User: How can a binder grip a site that mixes acidic side chains, exposed backbone and a little hydrophobic surface? The target is a DUF5753 domain-containing protein.

Target: MRMGVDVVLMQVTQRGTSPKKRRLTTVEFVQDEADLFSGLCVNSSLPMLNRVDPYRTQILTPADMPQFISEVEATCDLVKGQRERDILRKIHELAERCAEAASLELHLQGD

Starting 85-residue minibinder: DYVGRDLYDRLKRYLFNERFRERGIEVRATEDDSLIVRFPDGKRMRFMYDANNDILMAPNARIRDKDEAVRFYEDLRREVERYLQ

Folding the sequences together gives this model.
């Protein structure tokens, strides 16, 4: 089964109590070429990564970033391939940026 | 003049082609203005349209200029044609 999960850093410009009033702009992304990140999520023993559904979009807020960053770092320490480490480092950079601004979100976009 | 939107629409018309599907090129449009292309060798590409900035987002590229859009479209066509041979 070939499914990818792209990681997209989004700027939210019209935040409110209603999701329908949200305005989103793509700031940056890491595309899951060759389905590397999706495979790491599906096979992960870590709760936030393993919860990622490659058929849907998961939205992570800055409050989610400490755990997400910790799990990405732990995964990067475990993988042996350079391509896997490279994509995880790029994702880590986006997650750190998301953690620094309340107006940002990280969208994990499946197929 | 909406360069990003015009490119996105052009890509959509070009990629949704029965001849491509017969050669193992799978294309899907999402509800959020993305096109996902899978080639027979496992390569995966996502094209996203950012309506707020009129930008087509592609792997390693952000396209909002007409000259860039022409070059990008020509490059993509050449890549697809390599799979059709």
């Amino acid at each position: 089964m070939r499914m990818g999960v792209d990681v997209v850093l989004m700027q939210v410009t019209q935040r409110g109590t209603s999701p329908k009033k949200r305005r989103l702009t793509t700031v940056e992304f890491v595309q899951d070429e060759a389905d590397l990140f999706s495979g790491l999520c599906v096979n992960s023993s870590l709760p936030m990564l393993n919860r990622v559904d490659p058929y849907r979009t998961q939205i992570l807020t800055p409050a989610d970033m400490p755990q997400f960053i910790s799990e990405v770092e732990a995964t990067c320490d475990l993988v042996k391939g350079q391509r896997e480490r490279d994509i995880l480092r790029k994702i880590h950079e986006l997650a750190e940026r998301c953690a620094e601004a309340a107006s940002l979100e990280l969208h994990l976009q499946g197929d | 003049d909406y360069v990003g939107r015009d490119l996105y629409d052009r890509l959509k018309r070009y990629l949704f082609n029965e001849r491509f599907r017969e050669r193992g090129i799978e294309v899907r449009a999402t509800e959020d203005d993305s096109l996902i292309v899978r080639f027979p060798d496992g390569k995966r590409m996502r094209f996203m349209y950012d309506a707020n900035n009129d930008i087509l987002m592609a792997p390693n590229a952000r396209i909002r200029d007409k000259d860039e859009a022409v070059r990008f479209y020509e490059d993509l066509r050449r890549e697809v044609e390599r799979y059709l041979q």

Model: Polar groups that give up water need replacement partners, while hydrophobic surface needs a close fit. All structures and outcomes here are computed, not measured. Residues belong to the binder unless marked as the target's.

User: What's the likely effect of L7I/F16Y? Neither Leu7 in helix 1 nor loop residue Phe16 steadily touches the target.

Model: Likely no real change in predicted binding. Both replacements also lack steady contacts, which probably explains it. The starting design remains the incumbent, the best so far.

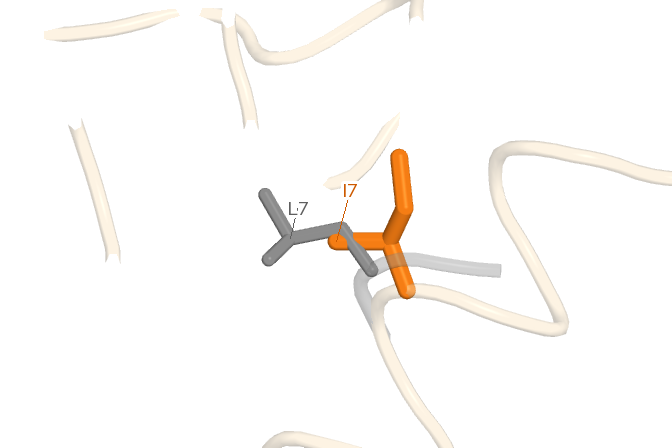
L7I is shown with the old side chain gray and the new orange; target residues, elsewhere blue, are too distant to appear. These views use one predicted model apiece and draw its polar contacts as dashes; the text goes by what most predictions agree on, which may be fewer bonds.

User: Is the target predicted to be bound less tightly after E26L/R46M? Glu26 in strand 1 pairs with target Arg2. Arg46 in strand 3 salt-bridges target Asp6 and hydrogen-bonds to target Gln31, Gln109 and Gly110.

Model: Yes, far less tightly in the prediction, with no reliable binding arrangement. Methionine cannot replace arginine's charge or side-chain hydrogen bonds, though either substitution could be responsible.

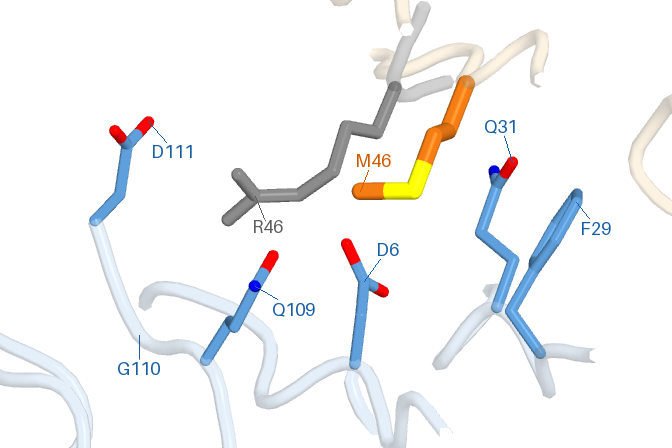
R46M is shown with target Asp6, Gln31, Gln109 and Gly110.

User: Would R28K/N52Q tighten or loosen the predicted grip? Arg28 in strand 1 hydrogen-bonds to target Asp111's backbone, and loop residue Asn52 to target Arg23 and Leu24.

Model: Neither, as modelled. Lys28 keeps the bond and rests against target Asp111, while Gln52 only grazes target Arg23, Leu24 and Thr25. Asn52's bonds may be dispensable, or the changes may cancel.

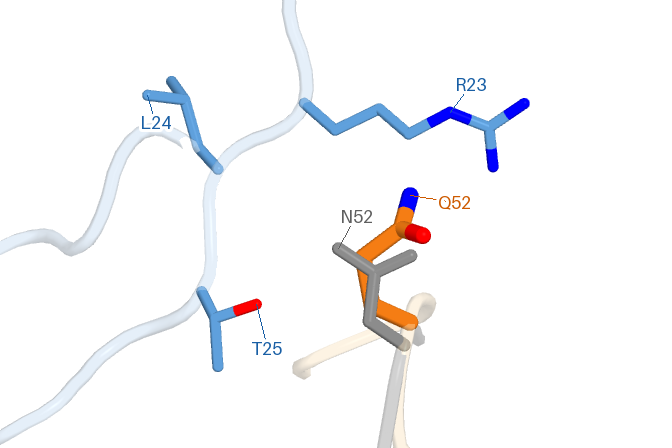
N52Q is shown with target Arg23, Leu24 and Thr25.

User: Where does E26K/R44Y stand against the incumbent? Glu26 pairs with target Arg2, and Arg44 in strand 3 with target Asp6 and Asp111.

Model: Behind it in predicted binding, with no dependable placement. Lysine may repel the target's arginine, and tyrosine cannot balance its aspartates' charge.

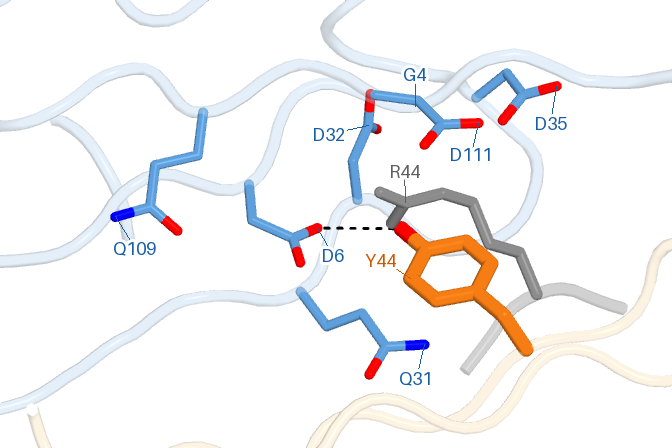
R44Y is shown with target Gly4, Asp6 and Asp111.

User: Say we introduce R13E/D32E/M48L. Arg13 in helix 1 has no steady contact, loop residue Asp32 grazes target Gln109, and Met48 in strand 3 lies against target Phe29. Gain, loss, or no real change?

Model: A large predicted gain, making this the incumbent. Glu32 hydrogen-bonds to target Thr57, while Leu48 brushes target Val8, Thr26 and Gln109. Arg46 adds a bond to target Gln109, and Asp50 to target Thr26's backbone. Glutamate's longer reach and leucine's compactness may improve the seating, but their contributions cannot be separated.

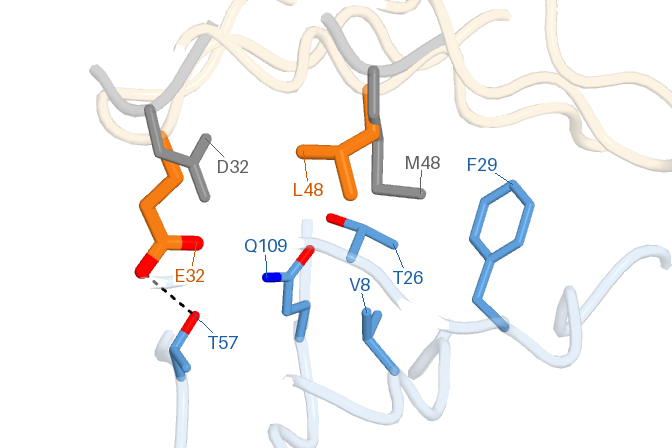
M48L and D32E are shown with target Val8, Thr26, Phe29, Thr57 and Gln109.

User: Can R44T/L48T be regarded as beneficial? Besides its salt bridges, Arg44 bonds to the backbone of target Asp32 and Glu33; Leu48 makes only those light contacts.

Model: No, it is predicted to be strongly detrimental, and no convincing complex emerges. Short, neutral threonine probably cannot replace arginine among the acids, and offers less hydrophobic surface than leucine.

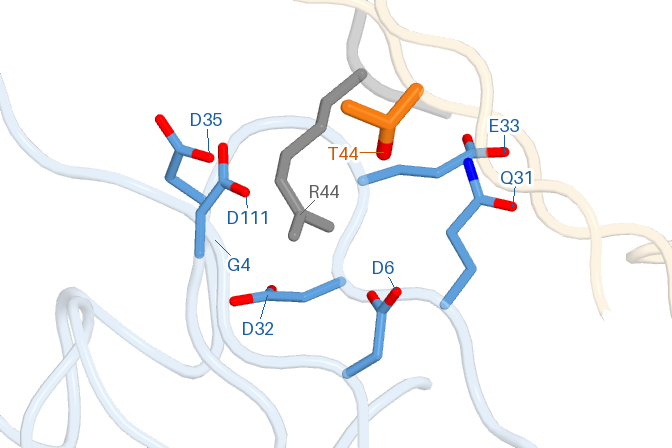
R44T is shown with target Asp6, Asp32, Glu33 and Asp111.

User: What's the likely effect of L7I/M45Q? Leu7 has no steady contact, and Met45 in strand 3 grazes target Gln31.

Model: Likely a gain in predicted binding, and this variant becomes the incumbent. Ile7 and Gln45 match their predecessors' contacts, while Arg38 stops leaning on target Met3, so the contacts don't explain the gain.

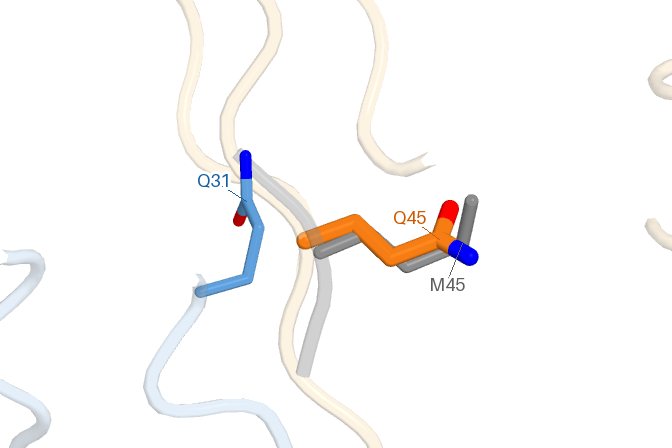
M45Q is shown with target Gln31.

User: Is the target expected to be bound less tightly after N17Y/L76F/L84F? Asn17 sits in a loop and both leucines in helix 3, all without steady target contact.

Model: Yes, less tightly, as computed. The replacements also stay off the interface. Their bulkier rings might disturb the binder's own packing.

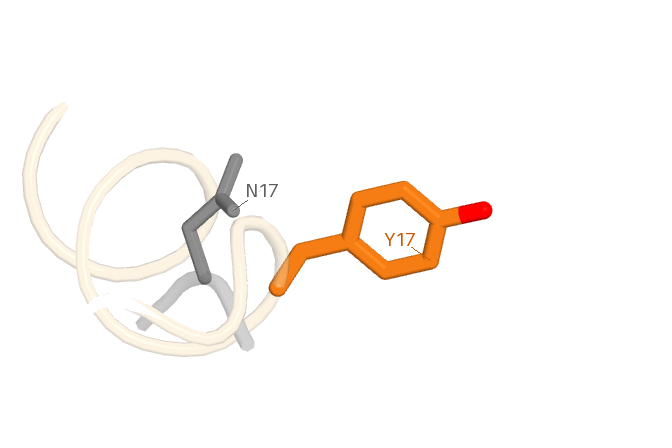
N17Y is shown with no target residue close enough to draw.

User: Would R28H/L76F/L84F tighten or loosen the modelled grip? Of these positions, only Arg28 engages the target, at its Asp111 backbone.

Model: Loosen it, the prediction says. His28 touches target Asp111 without the hydrogen bond, although Asn52 gains a backbone bond to target Arg23. Histidine may be too short, but the phenylalanines could also be responsible.

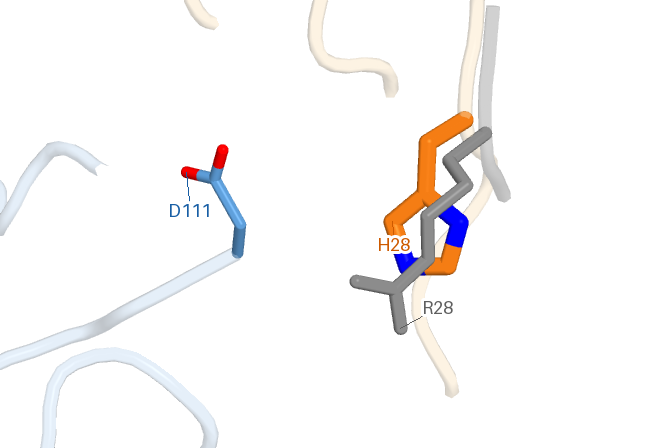
R28H is shown with target Asp111.

User: Where does L76F/L84F alone stand, replacing just those noncontacting leucines?

Model: Behind the incumbent in predicted binding. Neither ring steadily touches the target, and Arg44 even gains a bond to target Asp32's backbone. The pair suffices for a loss, perhaps by crowding helix 3.

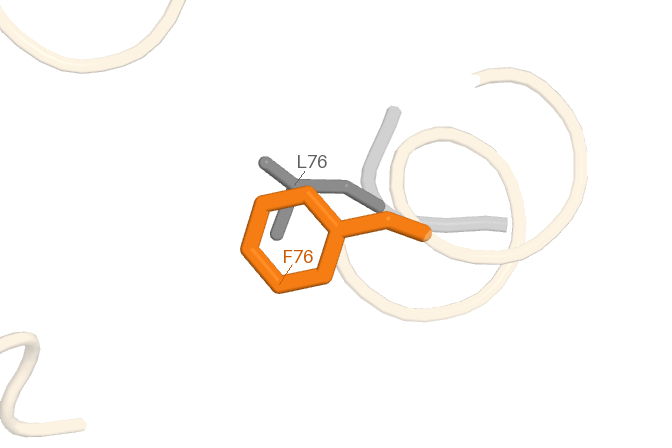
L76F is shown with no target residue close enough to draw.

User: Say we introduce R44H/D50H/A58L. Arg44 bridges target Asp6 and Asp111, Asp50 in strand 3 holds target Thr25 and Thr26, and Ala58 in strand 4 grazes target Phe29. Gain, loss, or no real change?

Model: A large predicted loss, leaving the binder's placement uncertain. Mostly neutral histidines probably disrupt both polar attachments, and leucine may not fit alanine's space.

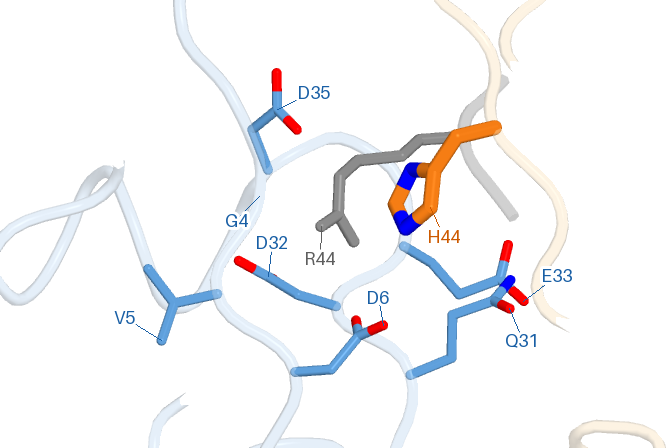
R44H is shown with target Gly4, Asp6 and Glu33.

User: Can R28H/L84F be regarded as beneficial? Arg28 bonds to target Asp111's backbone; Leu84 lies off the interface.

Model: No, it is modelled as detrimental. His28 again touches without bonding, and Phe84 makes no steady contact. Either the missing bond or the added bulk could matter.

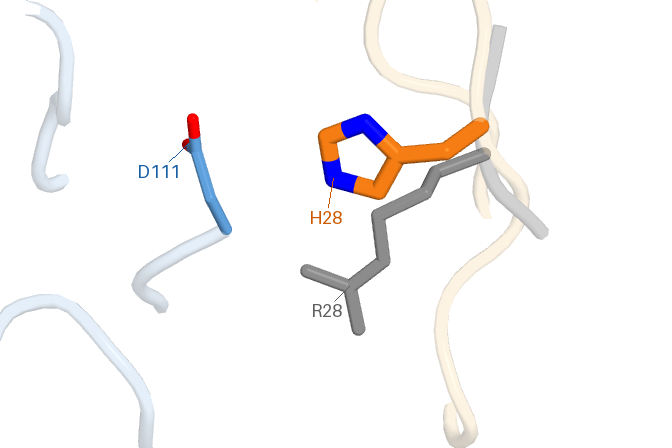
R28H is shown beside target Asp111.

User: What's the likely effect of R44Y/A58Y? Arg44 pairs with the target's aspartates, and Ala58 brushes target Phe29.

Model: Likely a large loss in predicted binding, with no trustworthy arrangement. Every variant replacing Arg44 fares worse, suggesting its charge and reach matter, although each carries other substitutions. Here Tyr58 may add crowding.

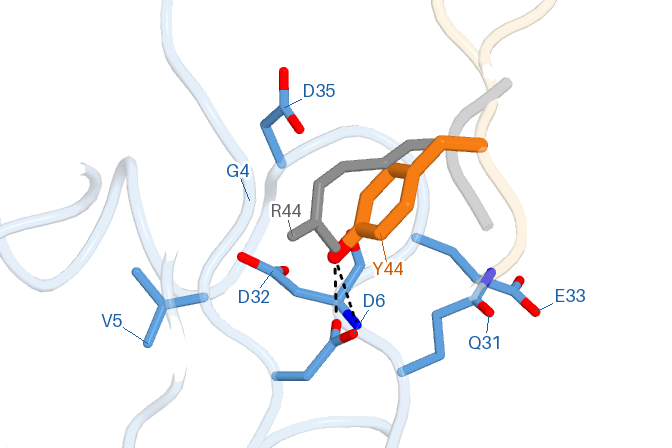
R44Y is shown with target Gly4, Asp6 and Glu33.

User: Is the target predicted to be bound less tightly after E32N/R62Y? Glu32 bonds to target Thr57. Arg62 in strand 5 salt-bridges target Glu28 and bonds to target Val27's backbone.

Model: Yes, far less tightly, as modelled. Asn32 and Tyr62 merely skim those partners. Arg44 also loses its bond to target Gly4, and Asp50 its contact with target Thr25. Shortening one side chain and neutralizing both probably unsettles the wider interface.

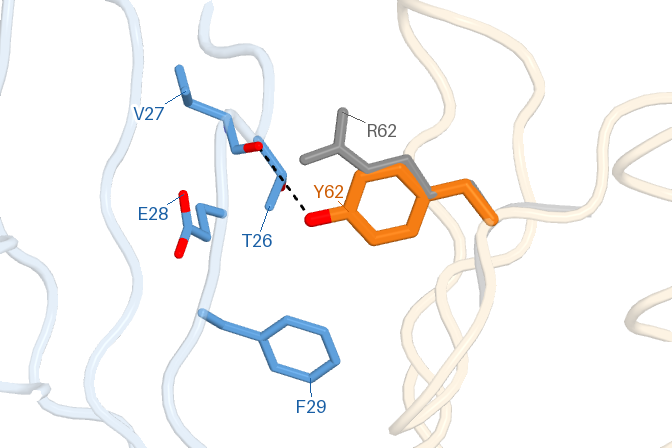
R62Y is shown with target Thr26, Val27, Glu28 and Phe29.

User: Would R46H/L48I tighten or loosen the computed grip? Arg46 links target Asp6, Gln31, Gln109 and Gly110, and Leu48 now rests against target Thr26.

Model: Loosen it greatly, by prediction, with no reliable complex to inspect. Histidine, like methionine, probably cannot sustain arginine's network, though isoleucine's different branching may contribute.

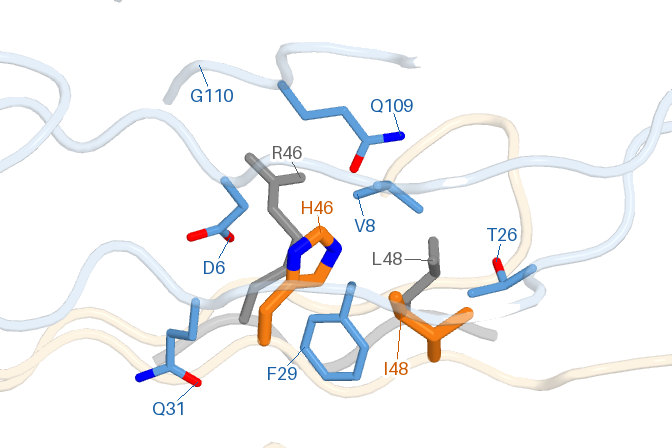
R46H and L48I are shown with target Asp6, Thr26, Gln31, Gln109 and Gly110.

User: Where does R28H/A61G/L76F stand? Arg28 bonds to target Asp111, while Ala61 in strand 5 and Leu76 lack steady contacts.

Model: Behind the incumbent in computed binding. His28 only grazes target Asp111, and Gly61 and Phe76 stay uninvolved. Arg44 loses its bond to target Gly4, although Glu26 gains a salt bridge to target Arg2 and Asn52 a bond to target Arg23. Lost bonds or disturbed internal packing may outweigh those additions.

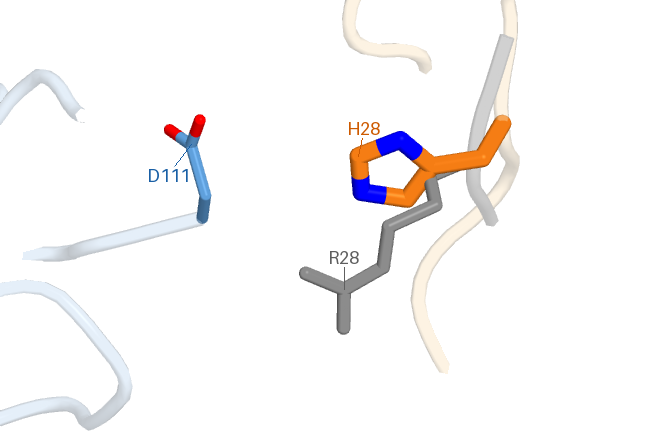
R28H is shown near target Asp111.

User: Say we introduce K43G/L76F/L84F. Lys43 in strand 3 brushes target Glu33, and the leucines have no steady contact. Gain, loss, or no real change?

Model: A large predicted loss. The new residues' contacts resemble the old, but Arg44 loses its bond to target Gly4 while Glu26 pairs with target Arg2. The drop exceeds that of L76F/L84F, suggesting that flexible glycine loosens the strand carrying Arg44.

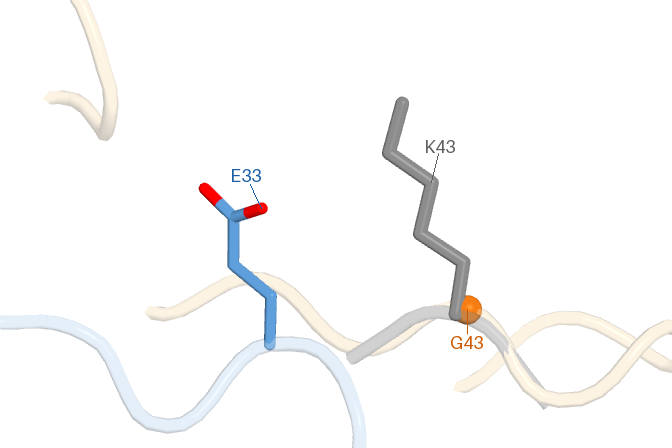
K43G is shown with target Glu33.

User: Which design is best overall, and what does this target want?

Model: The best carries L7I/R13E/D32E/M45Q/M48L, with a confidently modelled interface and far better predicted binding than the start.

Its sequence: DYVGRDIYDRLKEYLFNERFRERGIEVRATEEDSLIVRFPDGKRQRFLYDANNDILMAPNARIRDKDEAVRFYEDLRREVERYLQ

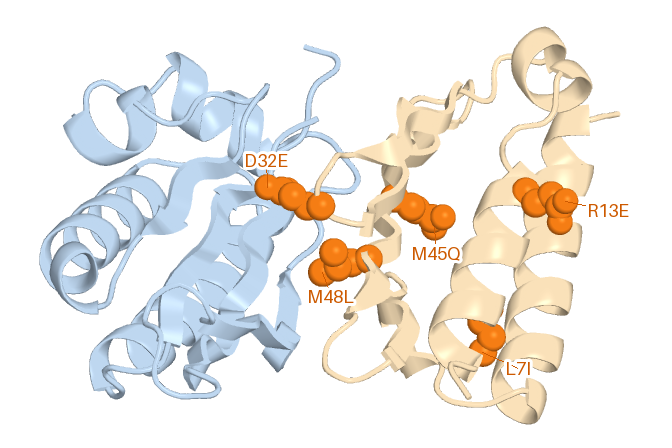
The final complex is shown with the target pale blue, the binder pale orange and side chains differing from the start as orange spheres.

The predictions favor long, positive side chains that meet the target's acids and backbone together. Arg44 and Arg46 share target Asp6, Arg38 and Arg44 share target Asp111, and Arg62 pairs with target Glu28.

Around these, they favor arginine or lysine at binder position 28, glutamate at 32 reaching target Thr57, and leucine at 48 and aspartate at 50 against target Thr26. Met57, never varied, supplies hydrophobic cover for target Phe29.

They disfavor variants that replace the interface arginines with neutral residues, enlarge Ala58, put glycine at 43, or place phenylalanines at 76 and 84. Because the substitutions come in combinations, these individual preferences remain inferences.